Refining a helical minibinder against a Thiothrix DUF3558 protein

The target, a DUF3558 domain-containing protein from Thiothrix: MKKYNKIFATVFFLTLLPLSACGKGATEPQAEKASEIKPVDVCNLLTQVEVDSLFGKSVGAGKPDSAVPHVQGCIWPATGIPSFILQVLPAPASVHSSIDPGESYQVIDLEGLGDQAAVAIQQANPQYGTATGVAILGLAKGDYMVTLSPVRLDIQESSPQFELLKKLANNAVQKL

The starting binder, 77 residues long: MSELERALEEAKRLLEEAEELVDAGEDSEAARRRIERLLEEIIYNLNPYKHVPDPELDEIFERVQTAKFKYLYGRRR

Folding the sequences together gives this model.
Amino acid sequence: MKKYNKIFATVFFLTLLPLSACGKGATEPQAEKASEIKPVDVCNLLTQVEVDSLFGKSVGAGKPDSAVPHVQGCIWPATGIPSFILQVLPAPASVHSSIDPGESYQVIDLEGLGDQAAVAIQQANPQYGTATGVAILGLAKGDYMVTLSPVRLDIQESSPQFELLKKLANNAVQKL
Amino acid sequence: MSELERALEEAKRLLEEAEELVDAGEDSEAARRRIERLLEEIIYNLNPYKHVPDPELDEIFERVQTAKFKYLYGRRR
Repeated sequence: MKKYNKIFATVFFLTLLPLSACGKGATEPQAEKASEIKPVDVCNLLTQVEVDSLFGKSVGAGKPDSAVPHVQGCIWPATGIPSFILQVLPAPASVHSSIDPGESYQVIDLEGLGDQAAVAIQQANPQYGTATGVAILGLAKGDYMVTLSPVRLDIQESSPQFELLKKLANNAVQKL
Repeated sequence: MSELERALEEAKRLLEEAEELVDAGEDSEAARRRIERLLEEIIYNLNPYKHVPDPELDEIFERVQTAKFKYLYGRRR
């Protein structure tokens, strides 16, 4: 007697309501992706001294960069070229493929950095007078990838600045 | 018109096309290859001037980097 009236009516209504509400409730503020759960102060992931060392001189403060959807970044200096861009993204399945800008680049895996790391190197083209140079370094650890991108800042794979770039990537990702 | 000014005008034309394709979010292989070629051509054509202090040149390099990052990170694959 009590079994059918209470169980049937309660389960029937609760089952219908929770299914509809749960689907929409999952889109509350907590639905933002891991990289967007809370803002990252990307400009504080590296010190001014660390950034200045990459340029070999004082270049001034960085500026938050949000021009790319779902990517949090910082650019140093705040204005002008040459510059350096640090970005934070969700860790991809492959760092190598995620930073490959196209045919004129060689992407090389880097051993011993985070869970995965790679560098995209722009290939030299003698017809245009270009030299080989670092375009993007990516390093993934845990849920995050950081990318470090020199812009008109010449860094060779064999240079001390490249070793510094790898160190800065590791320092930045450890703070996430 | 100087060589730099001519290179900047051509770079702006190519960049507008690249930005339009990237912002459209089209994931076809033809669109991806076109974007990559456009950005590469701008970079190579402006390489002789990459150390010249010029605000318009700086802006174009910044836009190229933004388009490249949107291409790499801003699209769903």

The site spans a sheet and its surrounding loops. The target's strands offer I85, Q87, L89 and V151 to the binder's third helix, while its loops around P101 and Y128 meet the second helix. To one side, the target's R152 forms a salt bridge with binder D58. Every structure and outcome here is computed, and none has been tested by experiment.

Each mutant is built on and compared with the reference, the best design so far. All mutations are in the binder.

The first mutant is F69Q, in the third helix, where the phenylalanine rests on the target's I85, Q87 and S149. The change is predicted to be harmless, though no improvement, and is not kept. Glutamine touches target V68 and hydrogen-bonds to target Q87, which may offset the lost ring packing.

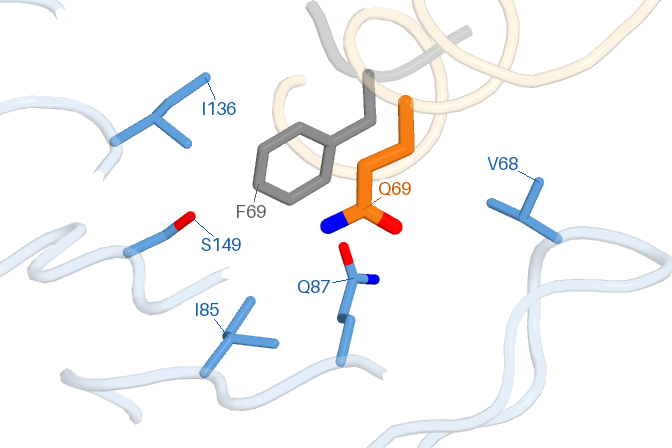
F69Q near target V68, I85, Q87 and S149, with the old side chain gray, the new one orange and target residues blue. Dashes in these pictures mark polar contacts in a single prediction; only those that persist from model to model count as bonds in the text.

Next door, K70D replaces a lysine lying against target V68. This is predicted to be very harmful, leaving no reliable binding pose. Aspartate is short, negative and a poor helix former, so it probably cannot stand in for lysine's long hydrocarbon stem beside a valine.

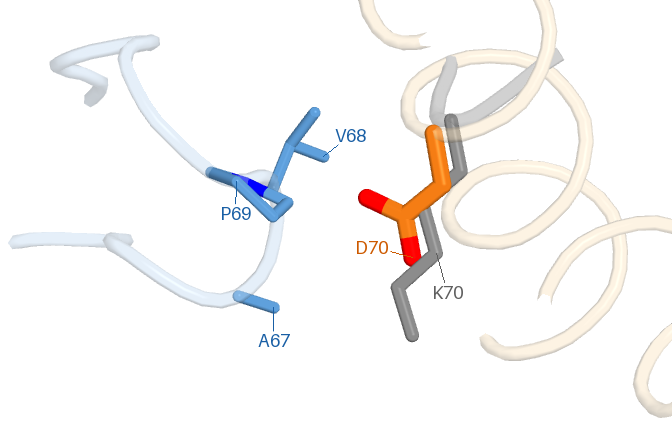
K70D overlaid on the reference pose, beside target A67, V68 and P69.

E40L, Y49G, Q65R and Y73I come together. Binder E40 hydrogen-bonds to target S104, and Y49 grazes target R152; binder Q65 and Y73 sit on target V151 and L89, respectively. The set is predicted to be severely harmful, and the model cannot place the binder with confidence. Crowding by arginine or the loss of the Y73 ring could contribute, but no single cause can be picked out.

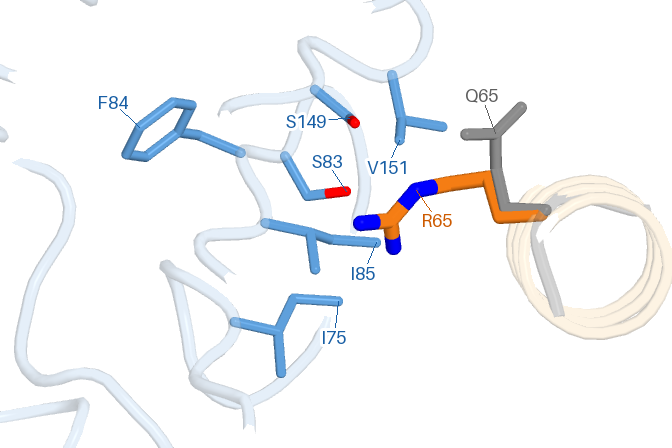
Q65R overlaid on the reference pose, near target I75, I85, S149 and V151.

N47F is paired with R77M. The asparagine, in the second helix, hydrogen-bonds to the backbone of target G129 and touches target T130, while the terminal arginine has no lasting contact. The pair is predicted to be very harmful, with no dependable pose. Position 47 is the likelier cause, since a phenyl ring cannot make that hydrogen bond.

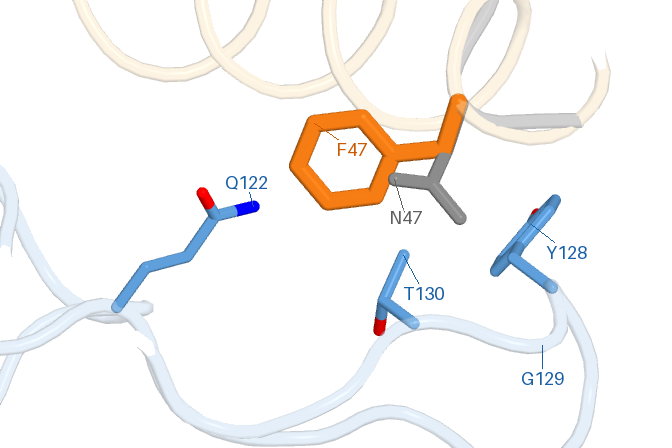
N47F overlaid on the reference pose, by target Y128, G129 and T130.

T66Y enlarges a third-helix threonine that only brushes the target's A67 and V68. The mutation is predicted to be helpful, and this mutant becomes the reference. Tyrosine lies against target D65, A67, V68 and I85 and hydrogen-bonds to that aspartate. Binder Y73 also gains a hydrogen bond to target T147. A ring with a polar tip seems to suit this previously underused patch of nonpolar surface edged by an acid.

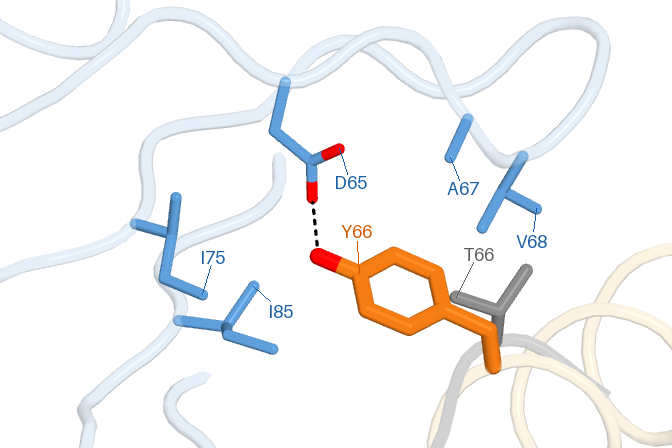
T66Y among target D65, A67, V68, I75 and I85.

F61R alters a third-helix residue whose ring leans on target R152. The substitution is predicted to be highly harmful, and no convincing complex forms. An aromatic face is a good partner for arginine, whereas another positive charge probably repels it.

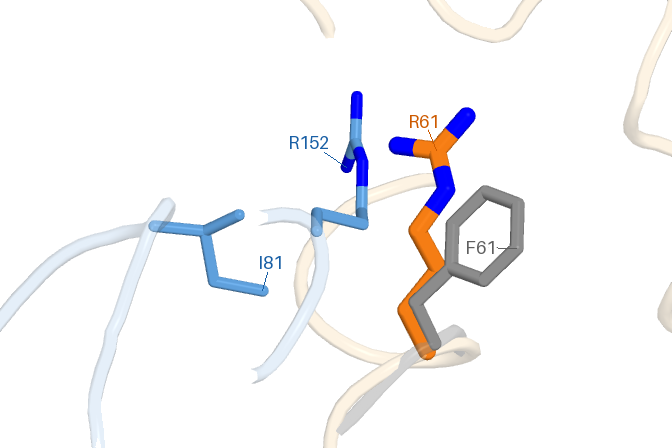
F61R overlaid on the reference pose, near target I81 and R152.

The next mutant combines E36I, N47L, Y66W and R77Q. Binder E36 touches target P101 and G102, N47 bonds to the backbone of target Y128 and G129, Y66 occupies its patch by target D65, and R77 is free. Together they are predicted to be very harmful, and the pose becomes uncertain. Losing the polar groups of N47 and Y66 is a plausible reason, though their effects cannot be separated.

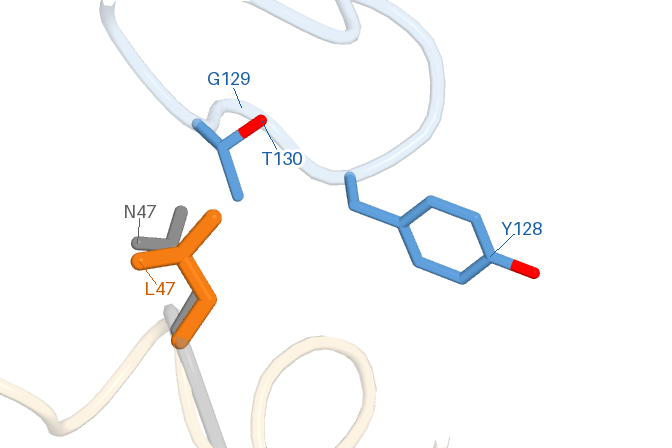
N47L overlaid on the reference pose, by target Y128, G129 and T130.

L57P and F69L both fall in the third helix. L57 skims target R152, and F69 covers target V68, I85, Q87 and S149. These mutations are predicted to be markedly harmful. The binder shifts, proline makes no steady contact, and leucine retains only target I85. Proline may distort the helix, while leucine covers less of the sheet.

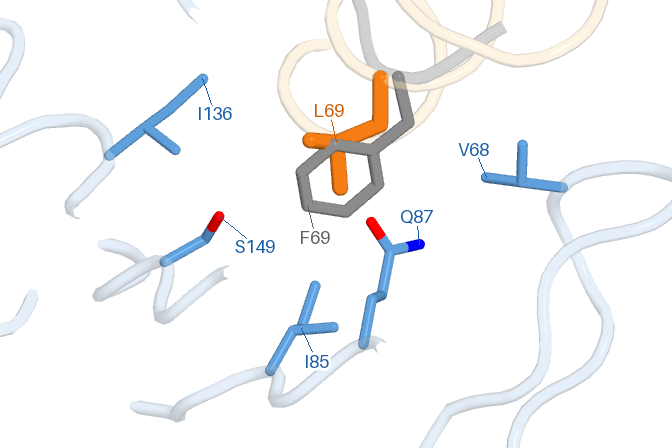
F69L near target V68, I85, Q87, I136 and S149.

E40I, N47Y, K50E and L57S are tried as a group. Binder E40 rests on target S104 and N47 holds the target's Y128–G129 backbone. In the binder's loop, the K50 backbone bonds to target R152, which L57 also grazes. The group is predicted to be very harmful, yielding no trustworthy pose. Asparagine 47 is again missing, and glutamate at 50 could be repelled by target D154, the lysine's partner in the starting design.

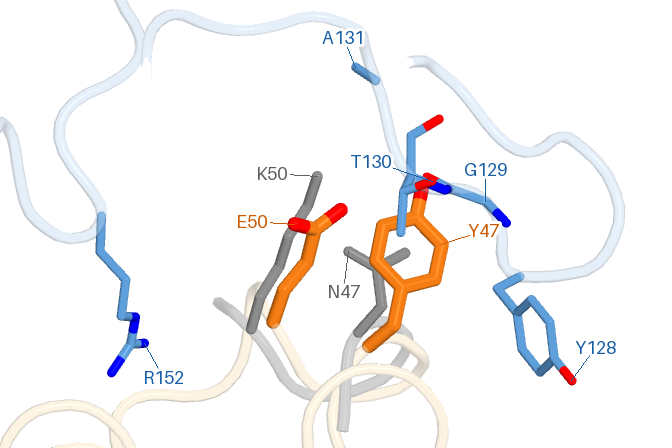
N47Y and K50E overlaid on the reference pose, with target Y128, G129, T130 and R152.

Y44N accompanies K68M. Binder Y44 lies on target N125, Y128 and T130, and binder K68 touches target P101 and hydrogen-bonds to target Y105. This pair is predicted to be helpful, and both are carried into the new reference. Asparagine stays against target Y128 and adds a hydrogen bond to target T130. Methionine gives up the lysine's bond but remains on the proline. A small amide may fit the polar loop, and an uncharged chain the proline, but neither is tested alone.

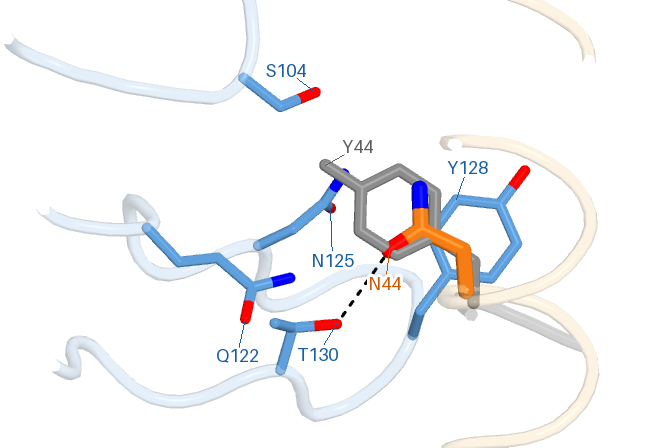
Y44N near target Q122, N125, Y128 and T130.

K50Y and L57W put large rings at positions flanking target R152, which K50 holds through its backbone and L57 barely reaches. The result is predicted to be very harmful, with no confident placement of the binder. The added bulk may crowd the arginine or reshape the binder's loop.

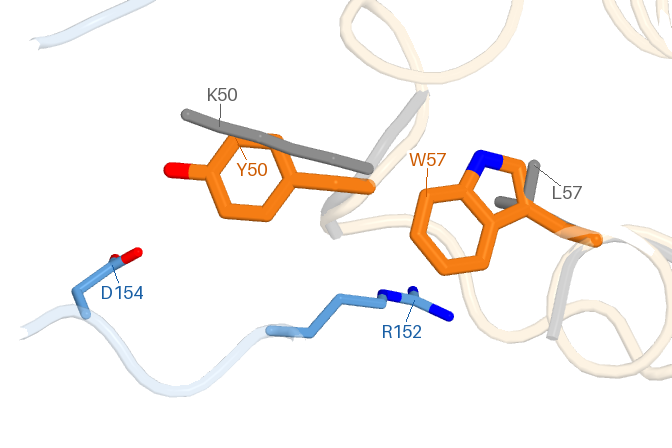
K50Y and L57W overlaid on the reference pose, beside target R152 and D154.

F61L and F69V exchange the rings on target R152 and on the target's sheet for smaller aliphatic groups. Doing so is predicted to be strongly harmful. Leucine still touches target R152, but valine keeps only target V68 and Q87, losing I85 and S149. Thinner packing is a likely explanation, and valine also suits helices poorly.

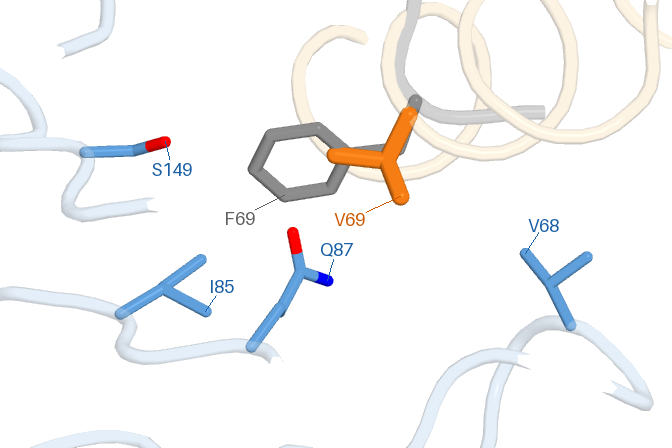
F69V near target V68, I85, Q87 and S149.

R76Q changes a residue at the end of the third helix that has no steady target contact. It is predicted to be harmless and leaves the reference in place. Glutamine reaches target S98, but this peripheral contact apparently adds little.

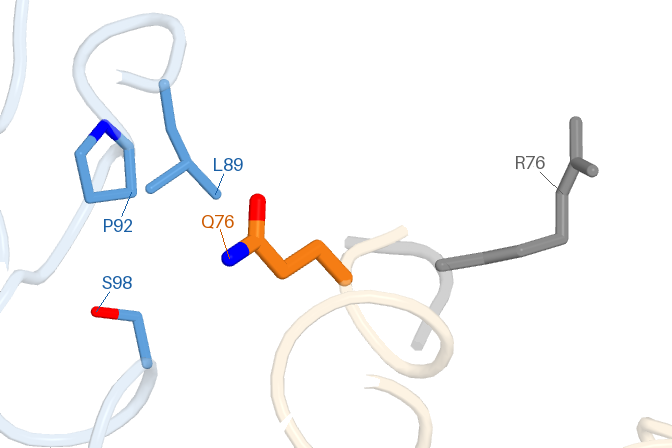
R76Q near target L89, P92 and S98.

Another mutant carries E36D, F69L, Y71R and L72R. Binder E36 lies on target P101 and G102, F69 covers the sheet, Y71 skims target P101, and L72 nestles against target I99, D100 and P101. The combination is predicted to be harmful. R72 hydrogen-bonds to the target backbone at S97, S98 and D100, but the other new side chains make only glancing contact. The added bonds seem not to repay the lost packing.

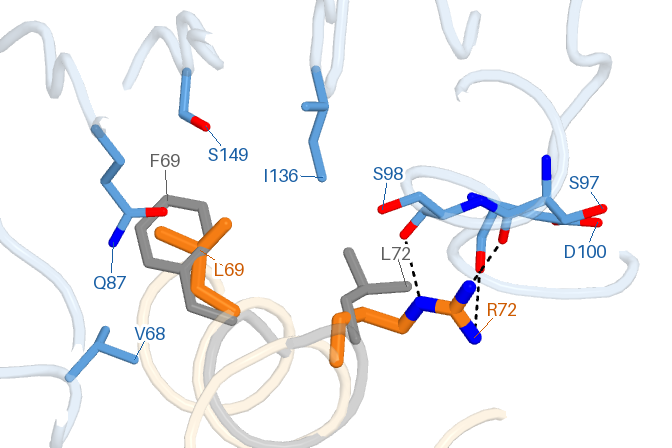
L72R and F69L with target V68, Q87, S97, S98, D100 and S149.

N45L and R77Q alter residues that only brush target Y128 and S97, respectively. Their effect is predicted to be neutral, and neither is kept. Leucine has no lasting contact, glutamine settles on target S98, and binder N44 loses its bond to target T130. These small changes at the rim may cancel out.

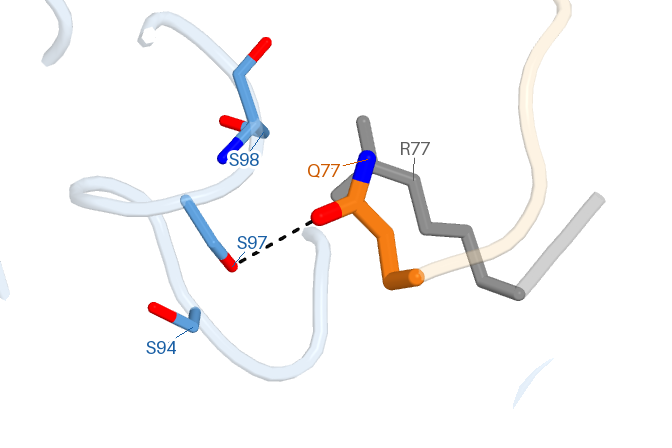
R77Q near target S94, S97 and S98, with the reference binder overlaid on the mutant's pose.

E40A, F61Y, V64Y and R76Q are made together. Binder E40 hydrogen-bonds to target S104 and F61 leans on target R152, while V64 and R76 have no steady partners. The set is predicted to be helpful and becomes the reference. Alanine barely meets target S104, Y61 keeps a ring on the arginine, Y64 hydrogen-bonds to target Y105, and Q76 touches target S98. Binder N47 moves its backbone bond to target A131. R76Q alone made little difference, so the gain probably involves the others, perhaps the longer reach of Y64.

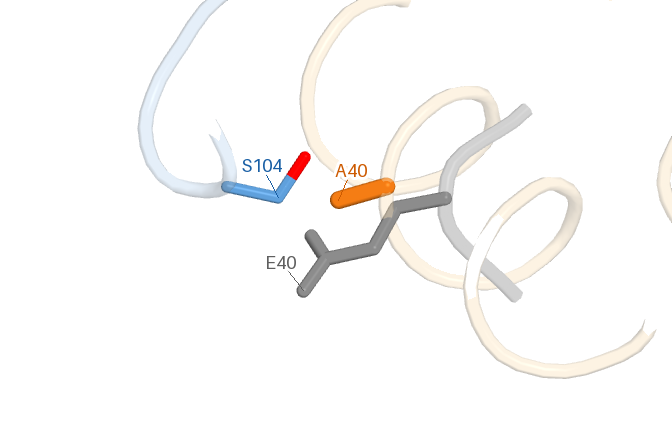
E40A beside target S104.

This last mutant is the best overall, with a confidently modelled interface that is predicted to be far better than the starting one. It carries E40A, Y44N, F61Y, V64Y, T66Y, K68M and R76Q.

The final sequence: MSELERALEEAKRLLEEAEELVDAGEDSEAARRRIERLLAEIINNLNPYKHVPDPELDEIYERYQYAMFKYLYGRQR

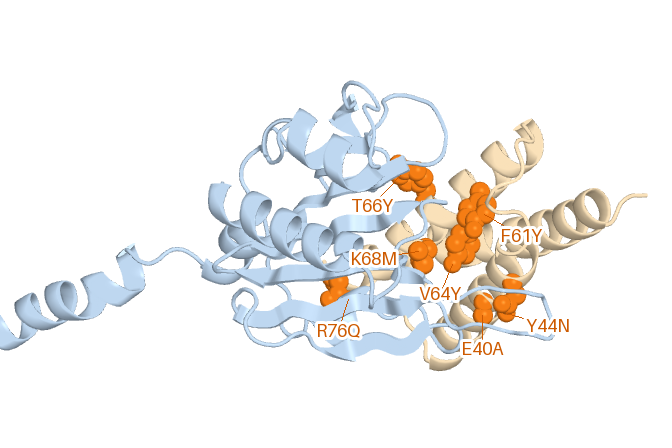
The final complex, with the target pale blue, the binder pale orange and side chains that differ from the start as orange spheres.

Against this target, the predictions favor a third helix rich in aromatic residues. Tyrosine at binder position 66, spanning target D65 to I85, is the only gain traced to a single mutation. Position 61 favors phenylalanine or tyrosine against target R152, supported by binder D58 and the backbone of the binder's loop. Position 69 favors phenylalanine and tolerates glutamine, whereas every mutant with leucine or valine there fares worse. Binder Y64, M68, L72 and Y73 complete this face in the best model.

On the second helix, the models favor small amides at 44 and 47 against the target's loop from Y128 to A131, although the evidence comes from combined mutations. Binder positions 45, 76 and 77 look permissive. The predictions argue against arginine at 61 and aspartate at 70 and, less directly, against large hydrophobic residues at 47, replacing K50 or L57, and trading nonpolar packing for hydrogen bonds at 72.